# Side-chain substitutions in a minibinder against the eIF-4F 25 kDa subunit

The target was the eIF-4F 25 kDa subunit from Rhabditida.

Target sequence: MSSEEHPLHNKWTLWYLQYSPTRSWEESLSEVSNMDTVEKFWATFNHLQGPSKLGWGSDYYLFKEGIKPMWEDESNVKGGRWLVYIDKEKRDQQLDKNWLELLMAVVGEQFEEHGQEICGAVVNIRRKGDKITLWTRDALKDDVNLRIGQIFKQKLEIPDAEVMRYEVHKDSSSKRSSTVKPRIVLPQQ

Starting minibinder sequence: MIINASAKGYSKDGIPRYMLVMKEAPSEAEVEKIMKEAAKELQKKIPDSKALDPEIISKTVTN

A model of the two together, with the target as the first chain:
Amino acid sequence: MSSEEHPLHNKWTLWYLQYSPTRSWEESLSEVSNMDTVEKFWATFNHLQGPSKLGWGSDYYLFKEGIKPMWEDESNVKGGRWLVYIDKEKRDQQLDKNWLELLMAVVGEQFEEHGQEICGAVVNIRRKGDKITLWTRDALKDDVNLRIGQIFKQKLEIPDAEVMRYEVHKDSSSKRSSTVKPRIVLPQQ
Amino acid sequence: MIINASAKGYSKDGIPRYMLVMKEAPSEAEVEKIMKEAAKELQKKIPDSKALDPEIISKTVTN
Repeated sequence: MSSEEHPLHNKWTLWYLQYSPTRSWEESLSEVSNMDTVEKFWATFNHLQGPSKLGWGSDYYLFKEGIKPMWEDESNVKGGRWLVYIDKEKRDQQLDKNWLELLMAVVGEQFEEHGQEICGAVVNIRRKGDKITLWTRDALKDDVNLRIGQIFKQKLEIPDAEVMRYEVHKDSSSKRSSTVKPRIVLPQQ
Repeated sequence: MIINASAKGYSKDGIPRYMLVMKEAPSEAEVEKIMKEAAKELQKKIPDSKALDPEIISKTVTN
């Protein structure tokens, strides 16, 4: 057994938002863990509740150190996100698995030469359907973002019947993401 | 029990890449087989690696 830890390429911060009807978003947000090694990643993950056990309105955020988990952050403001919906019926079997697969790909730098474009990952627990999103820095880099989405799709084994959308953050700032025109769609038409 | 496995590889630019895996093992007798299969699978799946140095980095036994 090696006593040395295995350094990750990036340092990551995990955040947790516990929904509250009376507290602001900022007051509800907590920094849970900072991870700069494979060992710290597993220690953190093994002690957290899976997303499927969180209360409605709650979130987990995993972002590179120095990037706040909000679209207004300097690193996010010109970016966008790949979005996957998880049906309520699939929550117990799919949500936690898909979240872990995304986290492993993100901290493990599994996005080829495009890792510097990754900002973070989010899971949102919502009554109308849970969401898993992968945030990228520059929404205008279509070839890069397309490739990132293809890898995301592959890692989570998202079937073609489940359409994936890349949405620009500025366009998604309204509460009605269903009215947002995606910049990229997978599978491609 | 839960087995957490990792394999380390490097991109052409020398960036460390990890293929992380979490698997449930039905018994201690099957742990070595699962680790060996995980290492083999991880070795196949490290994309764009100039040099591949897969190893099982950690094992966590949980109740």

All structures were computer models, and the effects on binding were predicted from them rather than measured.

## The second strand and the surface around target Trp42

With leucine 20 changed to valine, the binder was predicted to fall far short of the starting design. On the binder's second strand, Leu20 had nestled against target Val38, Phe41, Trp42 and Met104, whereas the mutant could not be placed reliably. Valine is shorter and branches next to the backbone, so it may have failed to reach into this hydrophobic patch.

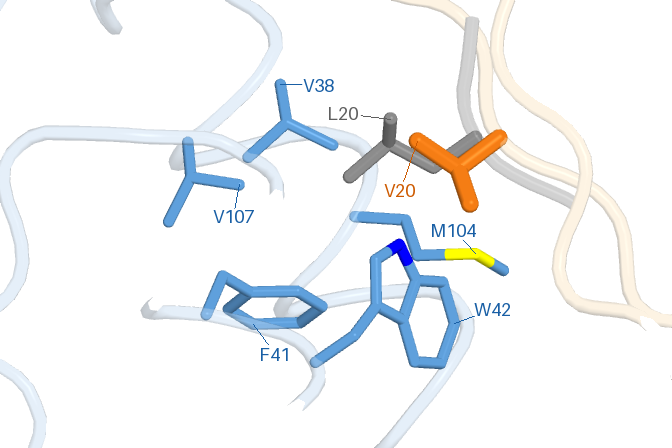
Leucine 20 to valine, with the old side chain in gray, the new one in orange, and target residues including Val38, Phe41, Trp42 and Met104 in blue. Each close-up shows one of several predicted models, with close polar atoms joined by dashes; the description keeps to bonds found in a majority of the models.

The leucine 20 to tyrosine mutant was classified as sharply reducing predicted affinity. It too lacked a dependable binding position. A large ring with a polar hydroxyl probably fitted poorly where leucine had sat, suggesting that the patch needed a particular shape as well as nonpolar surface. Leu20 was retained.

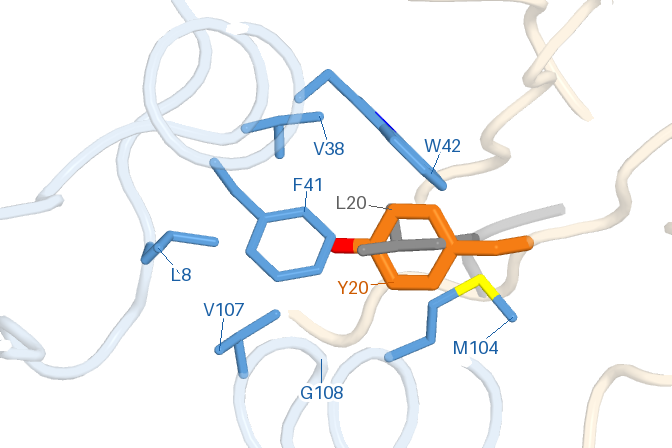
Leucine 20 to tyrosine, among target Val38, Phe41, Trp42 and Met104.

Changing tyrosine 18 to arginine, on the same strand, was highly unfavorable for modelled binding. Tyr18 had lain against target His6, Pro7, Leu8 and Val38 and hydrogen-bonded to the Pro7 backbone, while its own backbone bonded to target Gly108 and Gln110. No convincing complex emerged with arginine, whose flexible, charged side chain was presumably a poor replacement for a flat ring at this site.

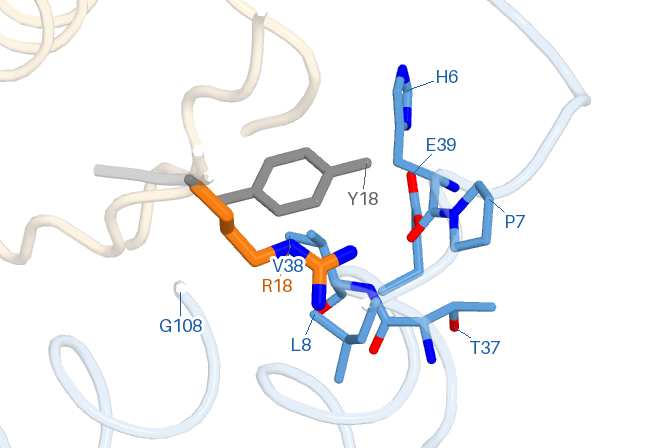
Tyrosine 18 to arginine, overlaid on the earlier pose beside target His6, Pro7, Leu8 and Val38.

Substitution of valine 21 to asparagine greatly weakened predicted affinity for the target. This second-strand valine had only grazed target Trp42 and Met104, yet the mutant had no well-defined placement. Lost contacts could hardly explain so large an effect. Asparagine is polar and less suited to strands than valine, and may have unsettled the binder itself.

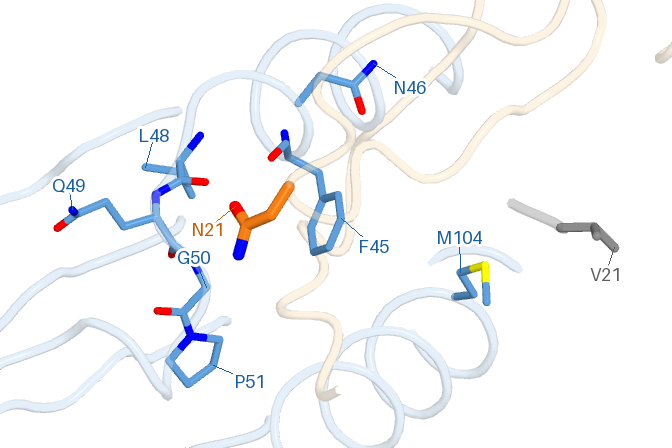
Valine 21 to asparagine, overlaid on the earlier pose with target Phe45, Asn46 and Met104.

Once tyrosine 18 was changed to leucine, the computed interaction with the target was undermined. Leucine preserved the backbone hydrogen bonds to target Gly108 and Gln110 and still touched Leu8, but lost the packing against His6, Pro7 and Val38 and the bond to Pro7. A nonpolar side chain thus appeared sufficient to keep the strand docked, with tyrosine's ring and hydroxyl adding further grip.

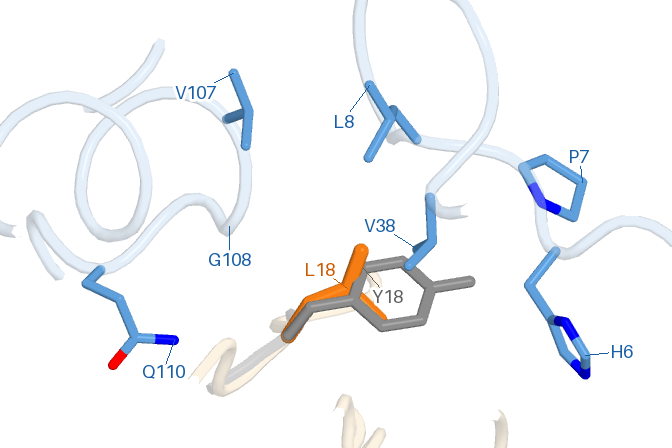
Tyrosine 18 to leucine, with target His6, Pro7, Leu8, Val38, Gly108 and Gln110.

The methionine 22 to phenylalanine mutant was predicted to be a poorer binder than the working design, still the starting sequence. At this second-strand position, both side chains met target Trp42, Phe45 and Leu100, so the contacts did not explain the decline. The rigid ring may have adapted to that surface less well than methionine.

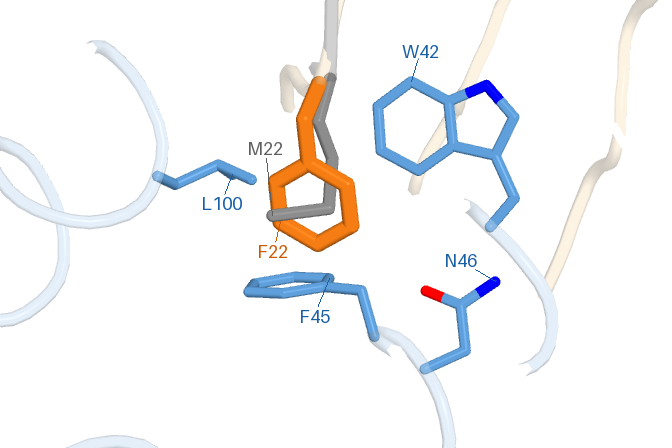
Methionine 22 to phenylalanine, beside target Trp42, Phe45, Asn46 and Leu100.

With valine 21 changed to tryptophan, the binder appeared to match the working design in predicted affinity. Tryptophan also made only marginal contact with target Trp42 and Met104, although binder Ser6 gained a hydrogen bond to Trp42. Position 21 seemed to tolerate hydrophobic bulk much better than it had asparagine, but the substitution offered no clear advantage and was not kept.

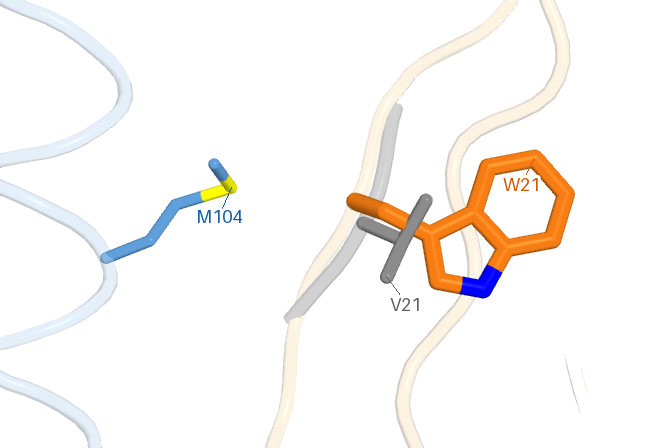
Valine 21 to tryptophan, shown with target Met104.

## The helix and the second strand

The glutamate 32 to proline mutant was classified as strongly enhancing predicted affinity, and became the working design. Neither residue at this position in the binder's helix made sustained contact with the target. Elsewhere, binder Ile2 gained packing against target Asn46, binder Ser6 a hydrogen bond to target Trp42, and binder Tyr18 packing against target Gly108, while binder Arg17 stopped packing against target Glu112.

Proline restricts the backbone and often bends or breaks a helix, so it may have altered how the binder presented its strands. The Ser6 bond alone was an unlikely explanation, since it had also appeared with Trp21 in the binder without benefit.

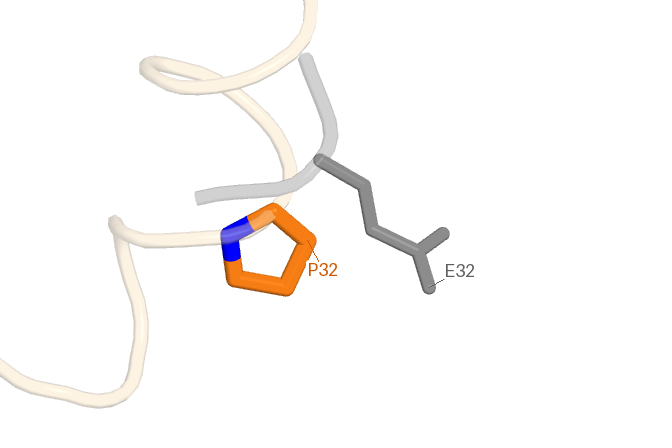
Glutamate 32 to proline, with the old binder overlaid on the new pose and no target residue near enough to draw.

Changing arginine 17 to proline together with leucine 20 to glycine was very unfavorable for predicted binding. On the second strand, Arg17 had hydrogen-bonded to the backbone of target Glu109 and Glu112, and Leu20 had rested on target Phe41, Trp42 and Met104. The mutant could not be docked with confidence. Proline cannot donate such bonds, glycine offers no side chain for packing, and both can disrupt strands, so either could have been responsible.

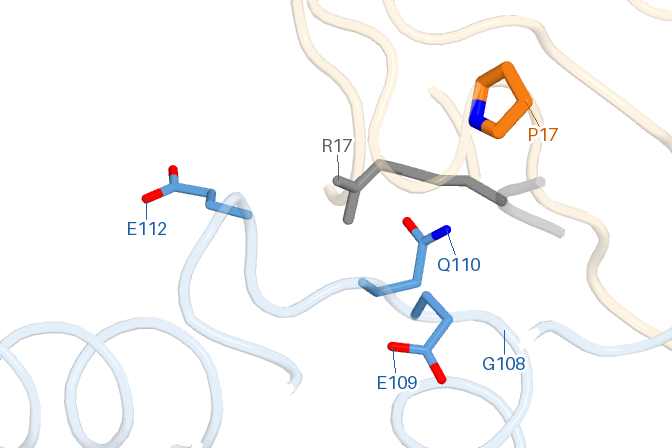
Arginine 17 to proline, overlaid on the earlier pose near target Gly108, Glu109, Gln110 and Glu112.

Substitution of arginine 17 to histidine weakened the computed affinity. Histidine lay against target Glu109 and kept the bond to its backbone, but not the bond to Glu112. Packing was also lost between binder Ile15 and target Glu109, and between binder Tyr18 and target Gly108. Arginine's reach and positive charge probably suited this acidic loop better, and it was retained.

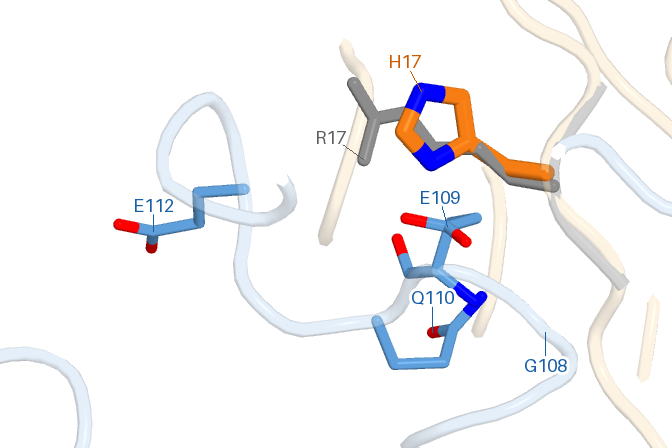
Arginine 17 to histidine, beside target Gly108, Glu109, Gln110 and Glu112.

Once valine 21 was changed to serine, the modelled interaction was weakened. Serine, like valine, scarcely reached target Trp42 and Met104, and binder Arg17 even regained packing against target Glu112, so the contacts gave no clear cause. Together with the asparagine and tryptophan results, this suggested that a hydrophobic residue at position 21 supported the binder's own fold.

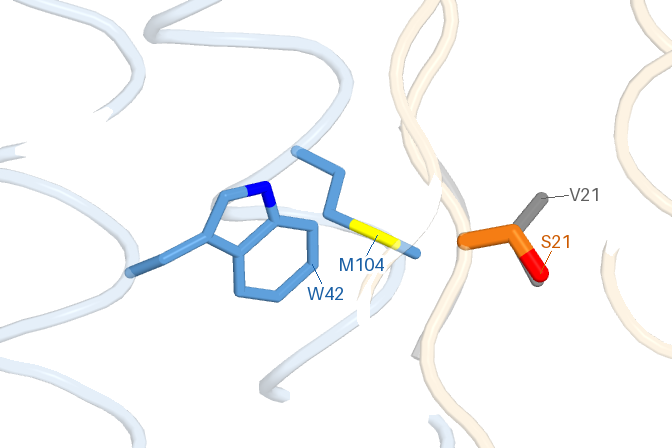
Valine 21 to serine, with target Trp42 and Met104.

The mutant combining tyrosine 18 to glutamate with leucine 20 to isoleucine was predicted to be a far poorer binder than the working design. It sat differently on the target, with Glu18 making no lasting contact and Ile20 touching target Val38 instead of Phe41, Trp42 and Met104. A charge in place of the ring and altered branching at position 20 could each have spoiled the fit, but their effects were not separable.

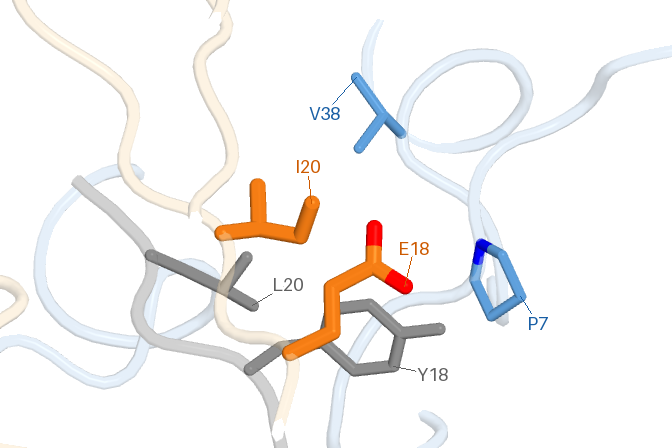
Tyrosine 18 to glutamate and leucine 20 to isoleucine, with the old binder overlaid on the new pose near target Pro7 and Val38.

## The first strand

With asparagine 4 changed to leucine, the binder was predicted to perform far below the working design. Asn4, on the first strand, had leaned against target Trp42 and hydrogen-bonded to target Asn46, whereas the mutant's placement was uncertain. Leucine is similar in size but its side chain cannot form that bond, suggesting that a polar group mattered at this edge of the hydrophobic patch.

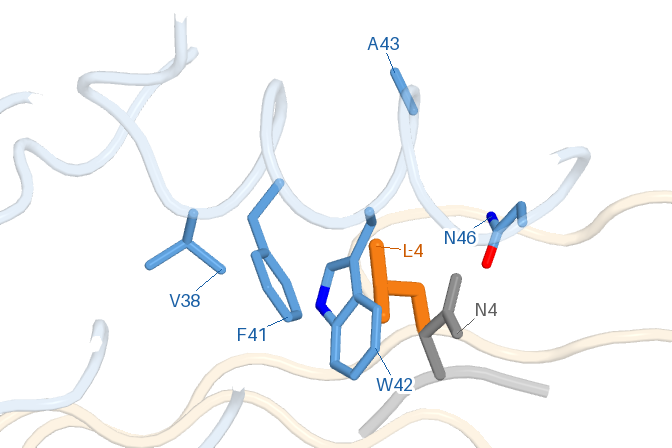
Asparagine 4 to leucine, overlaid on the earlier pose near target Phe41, Trp42 and Asn46.

The alanine 5 to leucine mutant was classified as enhancing predicted affinity, and was carried forward. Both residues merely brushed target Trp42, so direct contacts did not account for the gain. Leucine may have steadied the first strand by packing more fully within the binder.

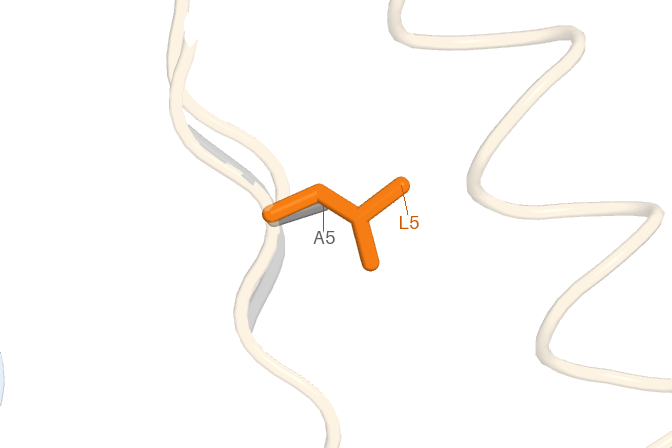
Alanine 5 to leucine, with no target residue close enough to be shown.

## The second strand and the target loops

Changing methionine 22 to tyrosine along with aspartate 48 to glutamate was highly favorable for predicted binding, and both substitutions entered the working design. Tyr22 kept methionine's contacts with target Trp42 and Leu100 but gave up those with Phe45 and Asn46. In the binder's helix, Glu48 lightly touched target Gln154 and Lys155, where aspartate had made no persistent contact.

Binder Arg17 regained packing against target Glu112, and binder Lys50 formed a salt bridge with that glutamate, although it also approached the like-charged target Arg147. Better charge pairing at Glu112 may have contributed. Neither substitution was tested alone, and the earlier decline with phenylalanine argued against a general preference for rings at position 22.

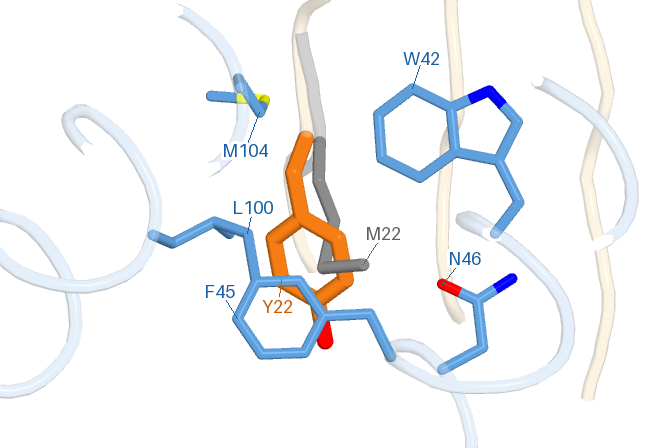
Methionine 22 to tyrosine, among target Trp42, Phe45, Asn46, Leu100 and Met104.

Substitution of tyrosine 18 to asparagine together with leucine 20 to methionine severely weakened predicted affinity. No reliable complex remained in place of the one in which Tyr18 had engaged the target loops around Pro7 and Gly108 and Leu20 had covered target Phe41, Trp42 and Met104. Loss of the ring was a plausible cause, given the other position 18 mutants, but methionine's share was unknown.

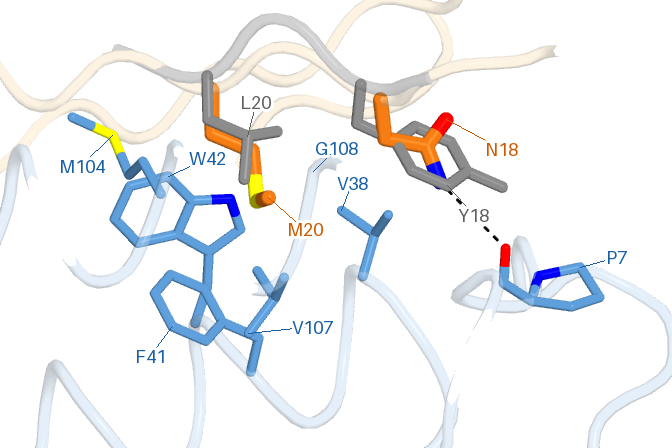
Tyrosine 18 to asparagine and leucine 20 to methionine, with target Pro7, Phe41, Trp42, Met104 and Gly108.

Once proline 16 was changed to lysine, the modelled interaction was badly undermined. Pro16, on the second strand, had rested against target His9. Lysine kept that contact, also touched target Pro7, and formed a hydrogen bond from its backbone to His9. However, binder Tyr18 lost its packing against target Gly108, and binder Lys50 was no longer near target Arg147. These mixed changes did not readily explain so large a decline. Proline, which was retained, may have held the strand in a shape that positioned Tyr18.

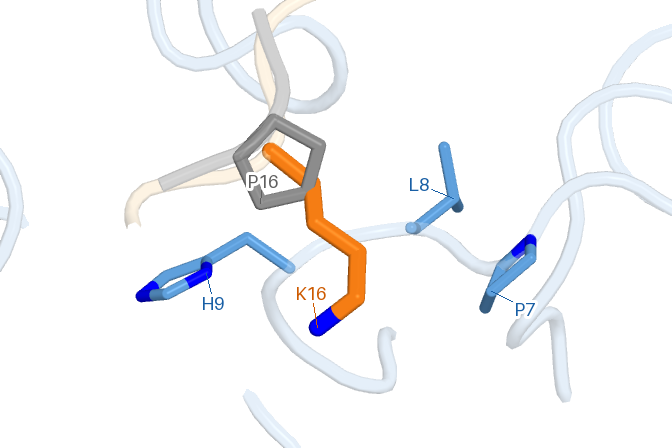
Proline 16 to lysine, beside target Pro7, Leu8 and His9.

## The interface as a whole

The best design carried alanine 5 to leucine, methionine 22 to tyrosine, glutamate 32 to proline and aspartate 48 to glutamate. It was predicted to bind far better than the starting design, and its interface was modelled with confidence.

Final sequence: MIINLSAKGYSKDGIPRYMLVYKEAPSEAEVPKIMKEAAKELQKKIPESKALDPEIISKTVTN

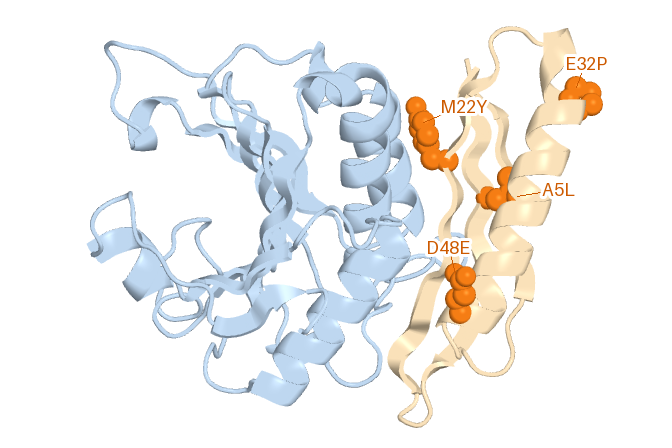
The whole final complex, with the target in pale blue, the binder in pale orange and the side chains that differ from the start as orange spheres.

The predictions favored an interface carried by the binder's second strand, with tyrosine at 18 to pack and hydrogen-bond around target Pro7, and leucine at 20 to fit against target Phe41, Trp42 and Met104. Around these, they favored a rigid proline at 16, a long hydrogen-bond donor at 17 in arginine, a hydrophobic residue at 21, and a polar asparagine at 4 facing target Asn46. Tyrosine at 22 was favored in company with glutamate at 48. In the final model, binder Lys45 and Lys50 formed salt bridges with target Glu101 and Glu112, respectively, although neither lysine was varied. Binder Pro32 and Leu5 helped despite little or no target contact, which made positions outside the interface worth attention too.

The predictions disfavored every tested replacement of Tyr18 or Leu20, alone or paired, as well as small polar residues at 21, leucine at 4, lysine at 16, histidine at 17 and phenylalanine at 22.